# Side-chain swaps in a minibinder for 7-cyano-7-deazaguanine reductase

A phenylalanine on a β-strand offers its aromatic ring at this site on the target, a bacterial NADPH-dependent 7-cyano-7-deazaguanine reductase. Facing it is a helical minibinder of 68 residues.

Target sequence: MPTQPSRDLQTFPNPKPGRPFEIAMECPEFTCVCPMTGQPDFATIRLRYVPAERCVELKSLKLYLWSFRDEGTFHEAVTNRICDDLVAALAPRWIEVVGDFAVRGGIHTVVTARHGERPAGV

Starting binder: GFEEYDPEVERKFRRIVRELGFDDMTERELKRMYRFFYFYYKRGRSERKLRRWLRWFAEYLRQQRRRQ

The two are predicted to dock like this:
Amino acid sequence: MPTQPSRDLQTFPNPKPGRPFEIAMECPEFTCVCPMTGQPDFATIRLRYVPAERCVELKSLKLYLWSFRDEGTFHEAVTNRICDDLVAALAPRWIEVVGDFAVRGGIHTVVTARHGERPAGV
Amino acid sequence: GFEEYDPEVERKFRRIVRELGFDDMTERELKRMYRFFYFYYKRGRSERKLRRWLRWFAEYLRQQRRRQ
């Protein structure tokens, strides 16, 4: 039985809470649906964060991102939603979510959402 | 994760790939195109719509490849 997409972000304890470090993830298989036309919007989601107590579990992040494949949403809304959901799940010291969307109508849209303050030296 | 497989869907996808001529797609890119096709096909999107979307997705994959 195939695993289903889910908005439930699983986390695990930060293995090195005493030293700040950055995790960078590139997620090139993101798709959502344009609310006006019903056509797919393709994007690469780039995530960078400095964990506090928790790190996001990779399989759950994949399934979370796939859960948007049939949701009508604007580029700006979904990028900020992903950032907000990750903040709620991780409470990271700092996070940046970049939605890098396929060109549409001759326009290349890149949306950047951030939360927190990036520690020095990271 | 990605264990979606259906022989009927695969046969339909392979036929569409032959007809639309995605000869420049890598094996990895074809797997992404299949996953895309499978998801929307199983959710009732018409083959006509999906053929148009696969052409657009192929162009996106080509652009991603150039940016690497």

All structures and binding outcomes here are computed rather than measured.

That phenylalanine, target Phe42, initially meets binder Phe36 from helix 2 and Trp56, Phe57 and Tyr60 from helix 3. Helix 2 also reaches target Glu29, Trp66, Arg69 and Asp70. Each candidate makes one or more swaps in the template, meaning the best binder so far, beginning with the starting sequence.

## Y60R

Is the Y60R candidate better, worse, or the same as the template for binding the target?

Prediction: Far worse. Binder Tyr60 rests against target Phe42, Ala43 and Ala102 and hydrogen-bonds to Thr44. Arginine yields no reliable bound structure, perhaps because its charge suits this largely nonpolar patch poorly.

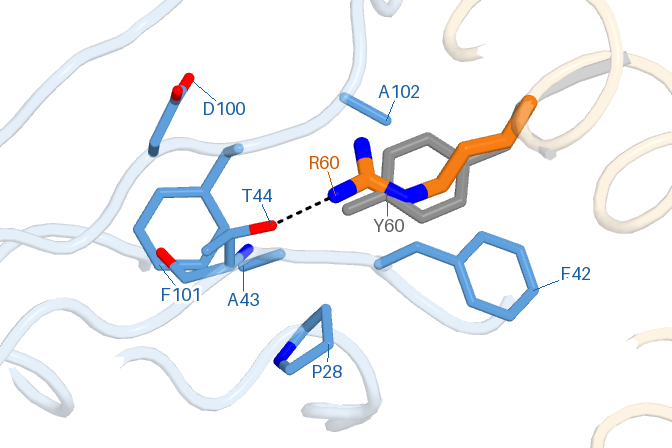
Y60R near target Phe42, Ala43, Thr44 and Ala102, with the old side chain gray, the new one orange and target residues blue. The close-ups each come from a single predicted structure, whose polar contacts are dashed; the text follows the consensus of the predictions, so the two can differ.

## E4D+F36I

Is E4D+F36I an improvement over the template?

Prediction: No, it's a large step backward. Binder Glu4, in a loop, only grazes target Arg69, while binder Phe36 lies on target Pro40 and Phe42. The candidate cannot be placed with confidence. Losing the ring seems the likelier cause, but neither swap is tested alone.

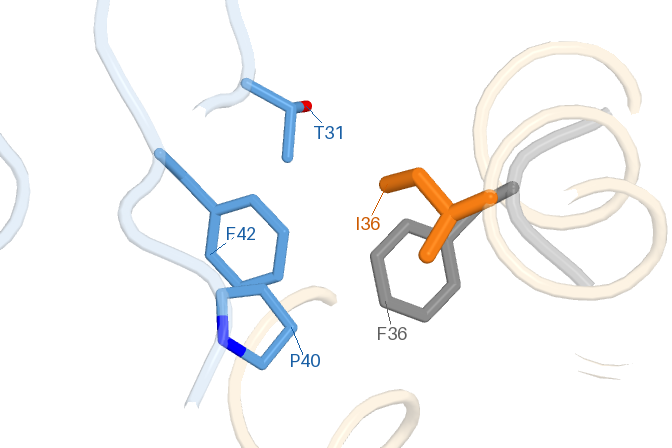
F36I beside target Thr31, Pro40 and Phe42.

## R32W+R35L

Would one anticipate R32W+R35L to bind less well than the template?

Prediction: Yes, much weaker binding is anticipated. Both helix 2 arginines form salt bridges with target Glu29, and binder Arg32 also hydrogen-bonds to the backbone of target Pro28. Hydrophobic replacements cannot pair with the acid, which may explain why no dependable complex emerges.

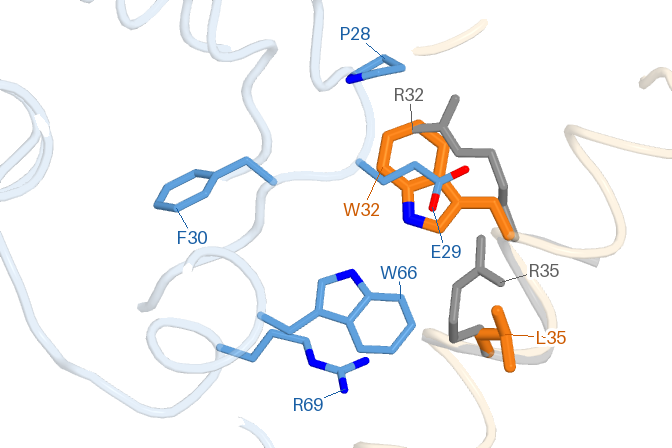
R32W+R35L near target Pro28, Glu29 and Trp66.

## R32L

Does R32L alone bind better than the template, worse, or the same?

Prediction: Far worse. Even with binder Arg35 retained, the binding geometry is uncertain. Leucine offers neither a charge for target Glu29 nor a side-chain hydrogen bond for Pro28, suggesting that this polar attachment matters.

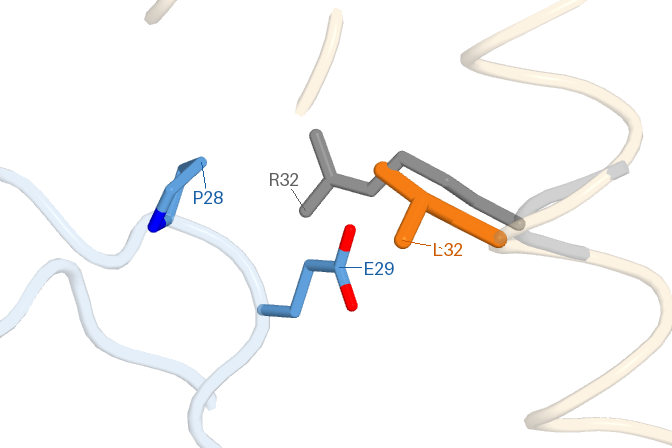
R32L beside target Pro28 and Glu29.

## E4P+Q64Y

Does E4P+Q64Y improve on the template?

Prediction: No, it's a step backward. On helix 3, Gln64 hydrogen-bonds to target Thr44; tyrosine bonds instead to target Glu26 and leans on Pro28 and Thr44. Binder Pro4 meets target Pro2. The binder shifts, its Phe36 leaving target Pro40 and Phe42 for Thr31 and Trp66. That displacement may be the cost, though either swap could cause it.

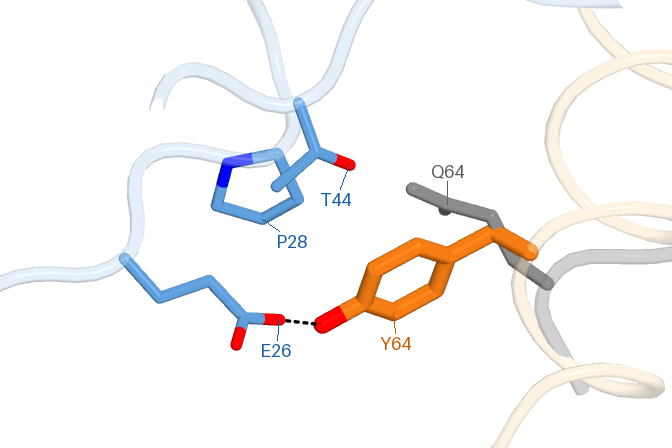
Q64Y with target Glu26, Pro28 and Thr44.

## Y60M

Would one expect Y60M to bind less well than the template?

Prediction: No, comparable binding is expected. Methionine keeps contact with target Phe42 and Ala102 but gives up Ala43 and the hydrogen bonds to Thr44. Binder Gln64 gains a bond to the target's Pro28 backbone. Nonpolar packing appears to be the main job at position 60. The template keeps tyrosine.

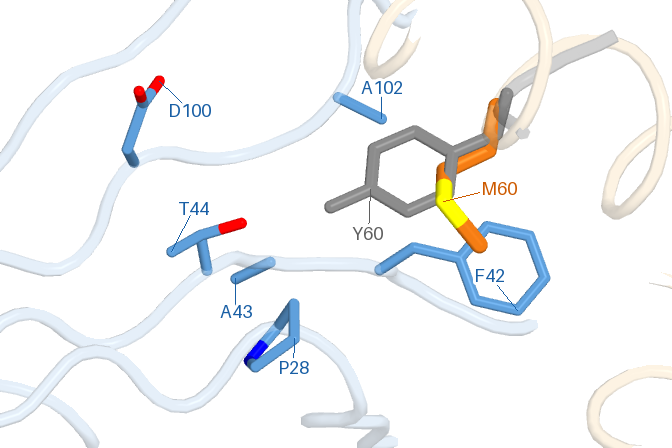
Y60M near target Phe42, Thr44 and Ala102.

## R32Y

Is R32Y better, worse, or the same as the template?

Prediction: Worse. No trustworthy bound arrangement is available to inspect. Tyrosine can donate a hydrogen bond, but its rigid, neutral ring is probably a poor substitute for arginine beside target Glu29.

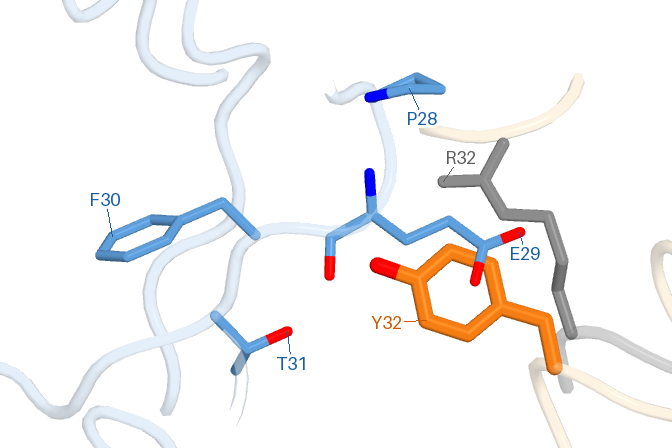
R32Y near target Pro28, Glu29, Phe30 and Thr31.

## W53Y

Is W53Y an improvement over the template?

Prediction: No, it's on par. Either ring at this helix 3 position covers target Gln39 and Pro40, so the smaller one seems sufficient. Elsewhere, binder Tyr40 gains contact with target Thr31 and Pro40, while binder Arg35 leaves target Trp66. The swap is not carried forward.

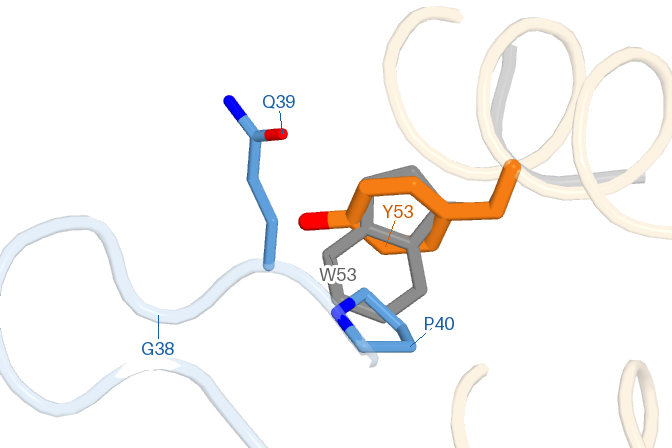
W53Y beside target Gly38, Gln39 and Pro40.

## R28E+W56M

Would one anticipate weaker binding from R28E+W56M than from the template?

Prediction: No; one would anticipate better binding. Binder Trp56 sits on target Pro40 and Phe42, whereas methionine lies along Gln39 and Pro40, where its flexibility may give a closer fit. Binder position 28, on helix 2, makes no lasting target contact with either side chain, though its charge reversal could act indirectly. The credit belongs to the pair, and both enter the template.

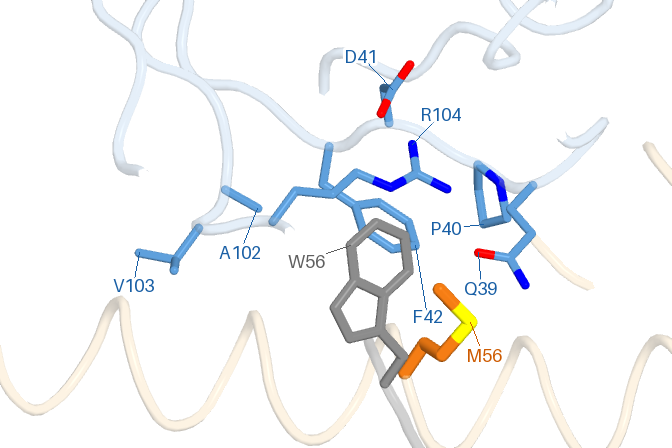
W56M with target Gln39, Pro40 and Phe42.

## R32K+F39Q

Is R32K+F39Q better, worse, or the same as the updated template?

Prediction: Worse. Lysine still touches target Glu29 but loses the hydrogen bond to the Pro28 backbone. Binder Phe39, on helix 2, lies against target Arg69 and Asp70; glutamine instead hydrogen-bonds to Trp66 and Arg69. Binder Arg43 also approaches the like-charged target Arg69. The new bonds apparently do not repay these combined changes.

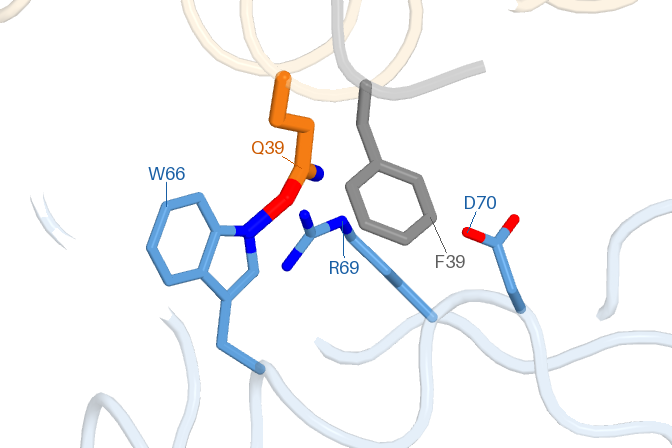
F39Q beside target Trp66, Arg69 and Asp70.

## R35L+R67K

Does R35L+R67K improve on the template?

Prediction: No, it's a step backward. Leucine forfeits binder Arg35's salt bridge to target Glu29 and its contact with Trp66. At the end of helix 3, lysine forms a salt bridge with target Asp100, which the template's Arg67 only brushes. The loss plausibly outweighs the gain.

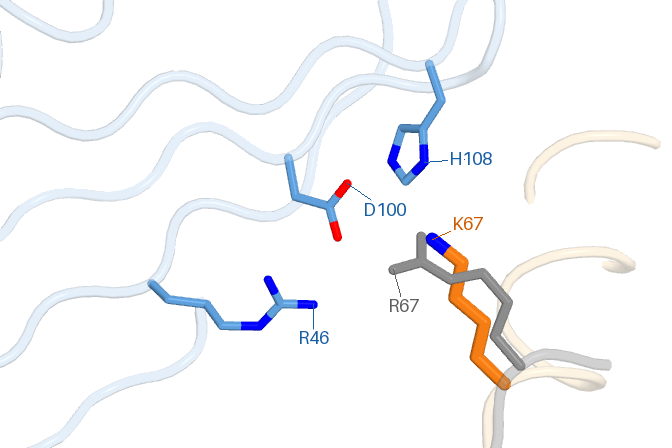
R67K near target Arg46, Asp100 and His108.

## K31E+Q63W

Would one expect K31E+Q63W to bind less well than the template?

Prediction: No; one would expect better binding. On helix 3, Gln63 hardly reaches target Val103, but tryptophan spreads across Ala102, Val103 and His108. Binder position 31, on helix 2, has no steady partner on the target before or after. Covering more of the target's loop is a likely benefit, although the swaps are not separated. Both join the template.

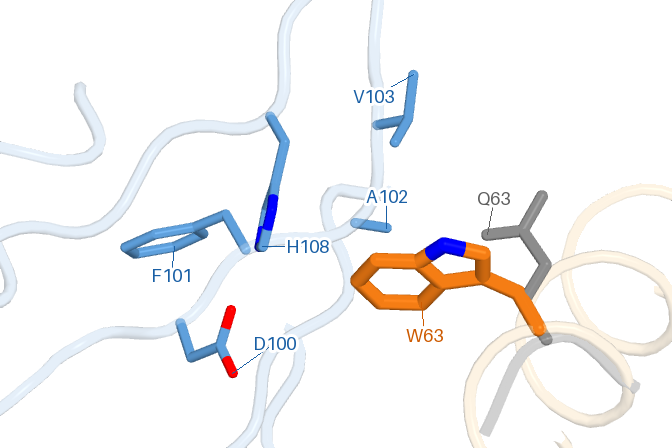
Q63W with target Ala102, Val103 and His108.

## F39R+Y60M

Does F39R+Y60M bind better than this template, worse, or the same?

Prediction: Far worse. Binder Arg39 touches target Trp66 in place of Arg69 and Asp70, and binder Met60 keeps only target Phe42. Binder Gln64 also loses its bond to target Thr44. Since Y60M was tolerated earlier, suspicion falls on adding positive charge near target Arg69, but the template has changed since then.

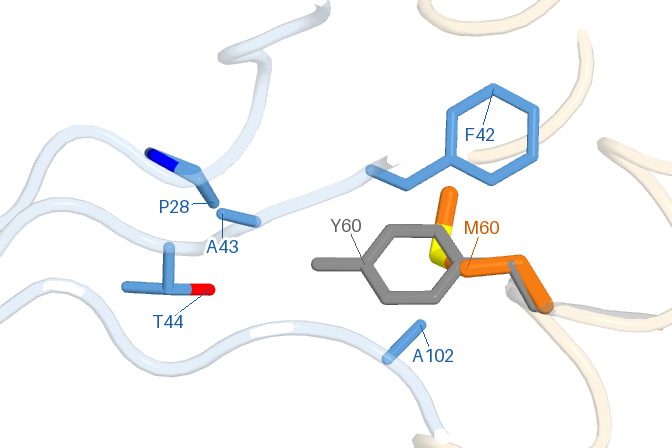
Y60M near target Phe42, Ala43, Thr44 and Ala102.

## F36L+F39E

Is F36L+F39E an improvement over the template?

Prediction: No, it's a large step backward. Binder Leu36 retains target Phe42 but misses Pro40. Binder Glu39 gains a salt bridge to target Arg69 and a hydrogen bond to Trp66, while losing Asp70. These attractive-looking polar contacts seem unable to replace the packing of the two rings.

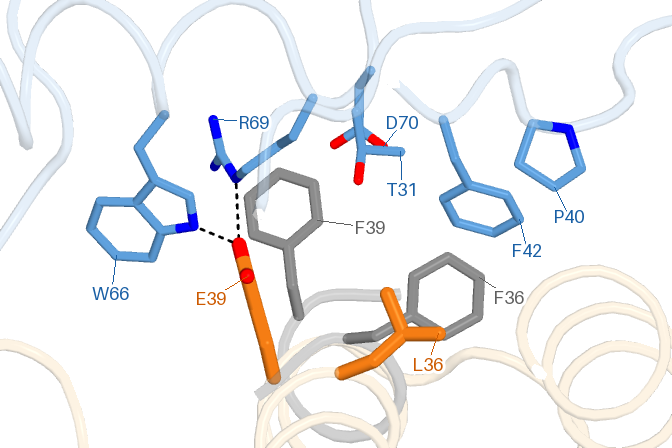
F36L+F39E with target Pro40, Phe42, Trp66 and Arg69.

## F36Y+F39Y

Would one anticipate F36Y+F39Y to bind less well than the template?

Prediction: Yes, much weaker binding is anticipated. Binder Tyr36 leaves target Pro40 and Phe42 for Thr31 and Trp66, hydrogen-bonding to the Glu29 backbone. Binder Tyr39 stays on target Arg69 and Asp70 and bonds to both. The redirected ring at position 36 may be responsible, though either added hydroxyl could be costly to bury.

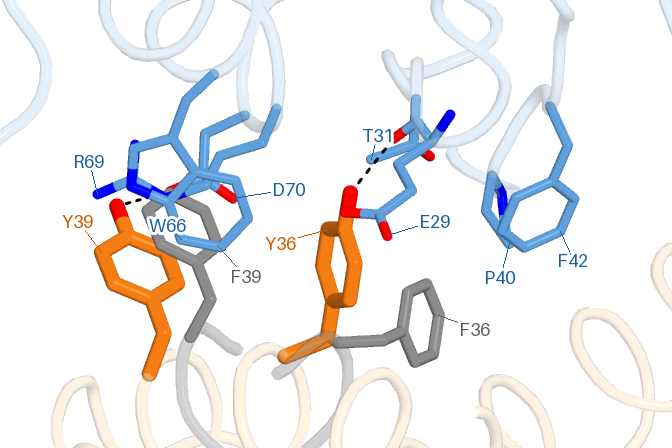
F36Y+F39Y near target Glu29, Pro40, Phe42, Arg69 and Asp70.

## F57L

Is F57L better, worse, or the same as the template?

Prediction: Better. Both phenylalanine and leucine at this helix 3 position touch target Phe42, so the contacts do not explain the gain. The smaller side chain may simply fit more easily. The swap is kept.

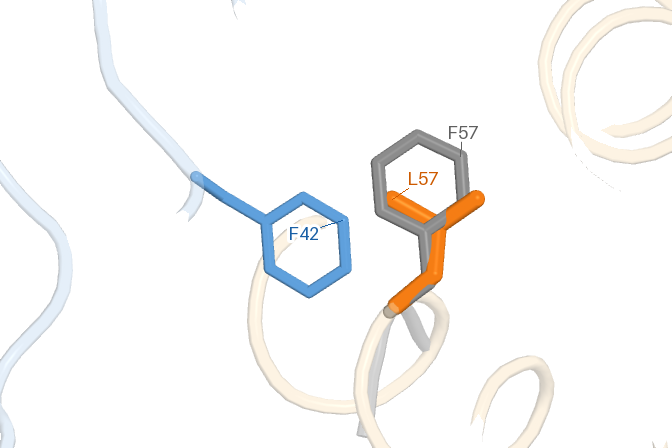
F57L beside target Phe42.

## What does this target want from a binder?

The best design overall carries R28E+K31E+W56M+F57L+Q63W. Its interface is modelled with confidence, and it is predicted to bind far better than the start.

Final binder: GFEEYDPEVERKFRRIVRELGFDDMTEEELERMYRFFYFYYKRGRSERKLRRWLRMLAEYLRWQRRRQ

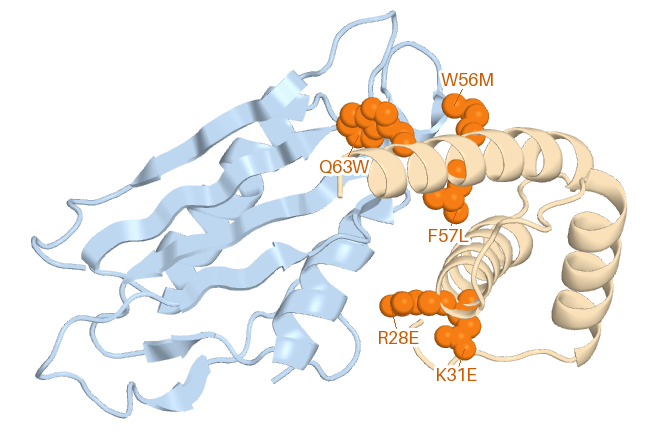
The whole final complex, with the target pale blue, the binder pale orange and side chains that differ from the start as orange spheres.

The predictions favor a nonpolar cover over target Pro40 and Phe42. On the binder, that means Phe36, an aromatic ring at 53, the slimmer Met56 and Leu57, and an uncharged packing residue such as Tyr60. Binder Trp63 extends the cover to target Val103 and His108, although it and Met56 are each assessed only alongside a new glutamate on helix 2.

Around that core, they favor binder Arg32 and Arg35 beside target Glu29, binder Phe39 against target Arg69 and Asp70, and binder Gln64 at target Thr44.

They disfavor replacing binder Arg32 with a neutral residue or putting arginine at 60. Every candidate that alters binder Arg35, Phe36 or Phe39 also falls behind, always as part of a double swap. New hydrogen bonds and salt bridges do not rescue those candidates, so the predictions favor preserving the existing packing before adding polar contacts.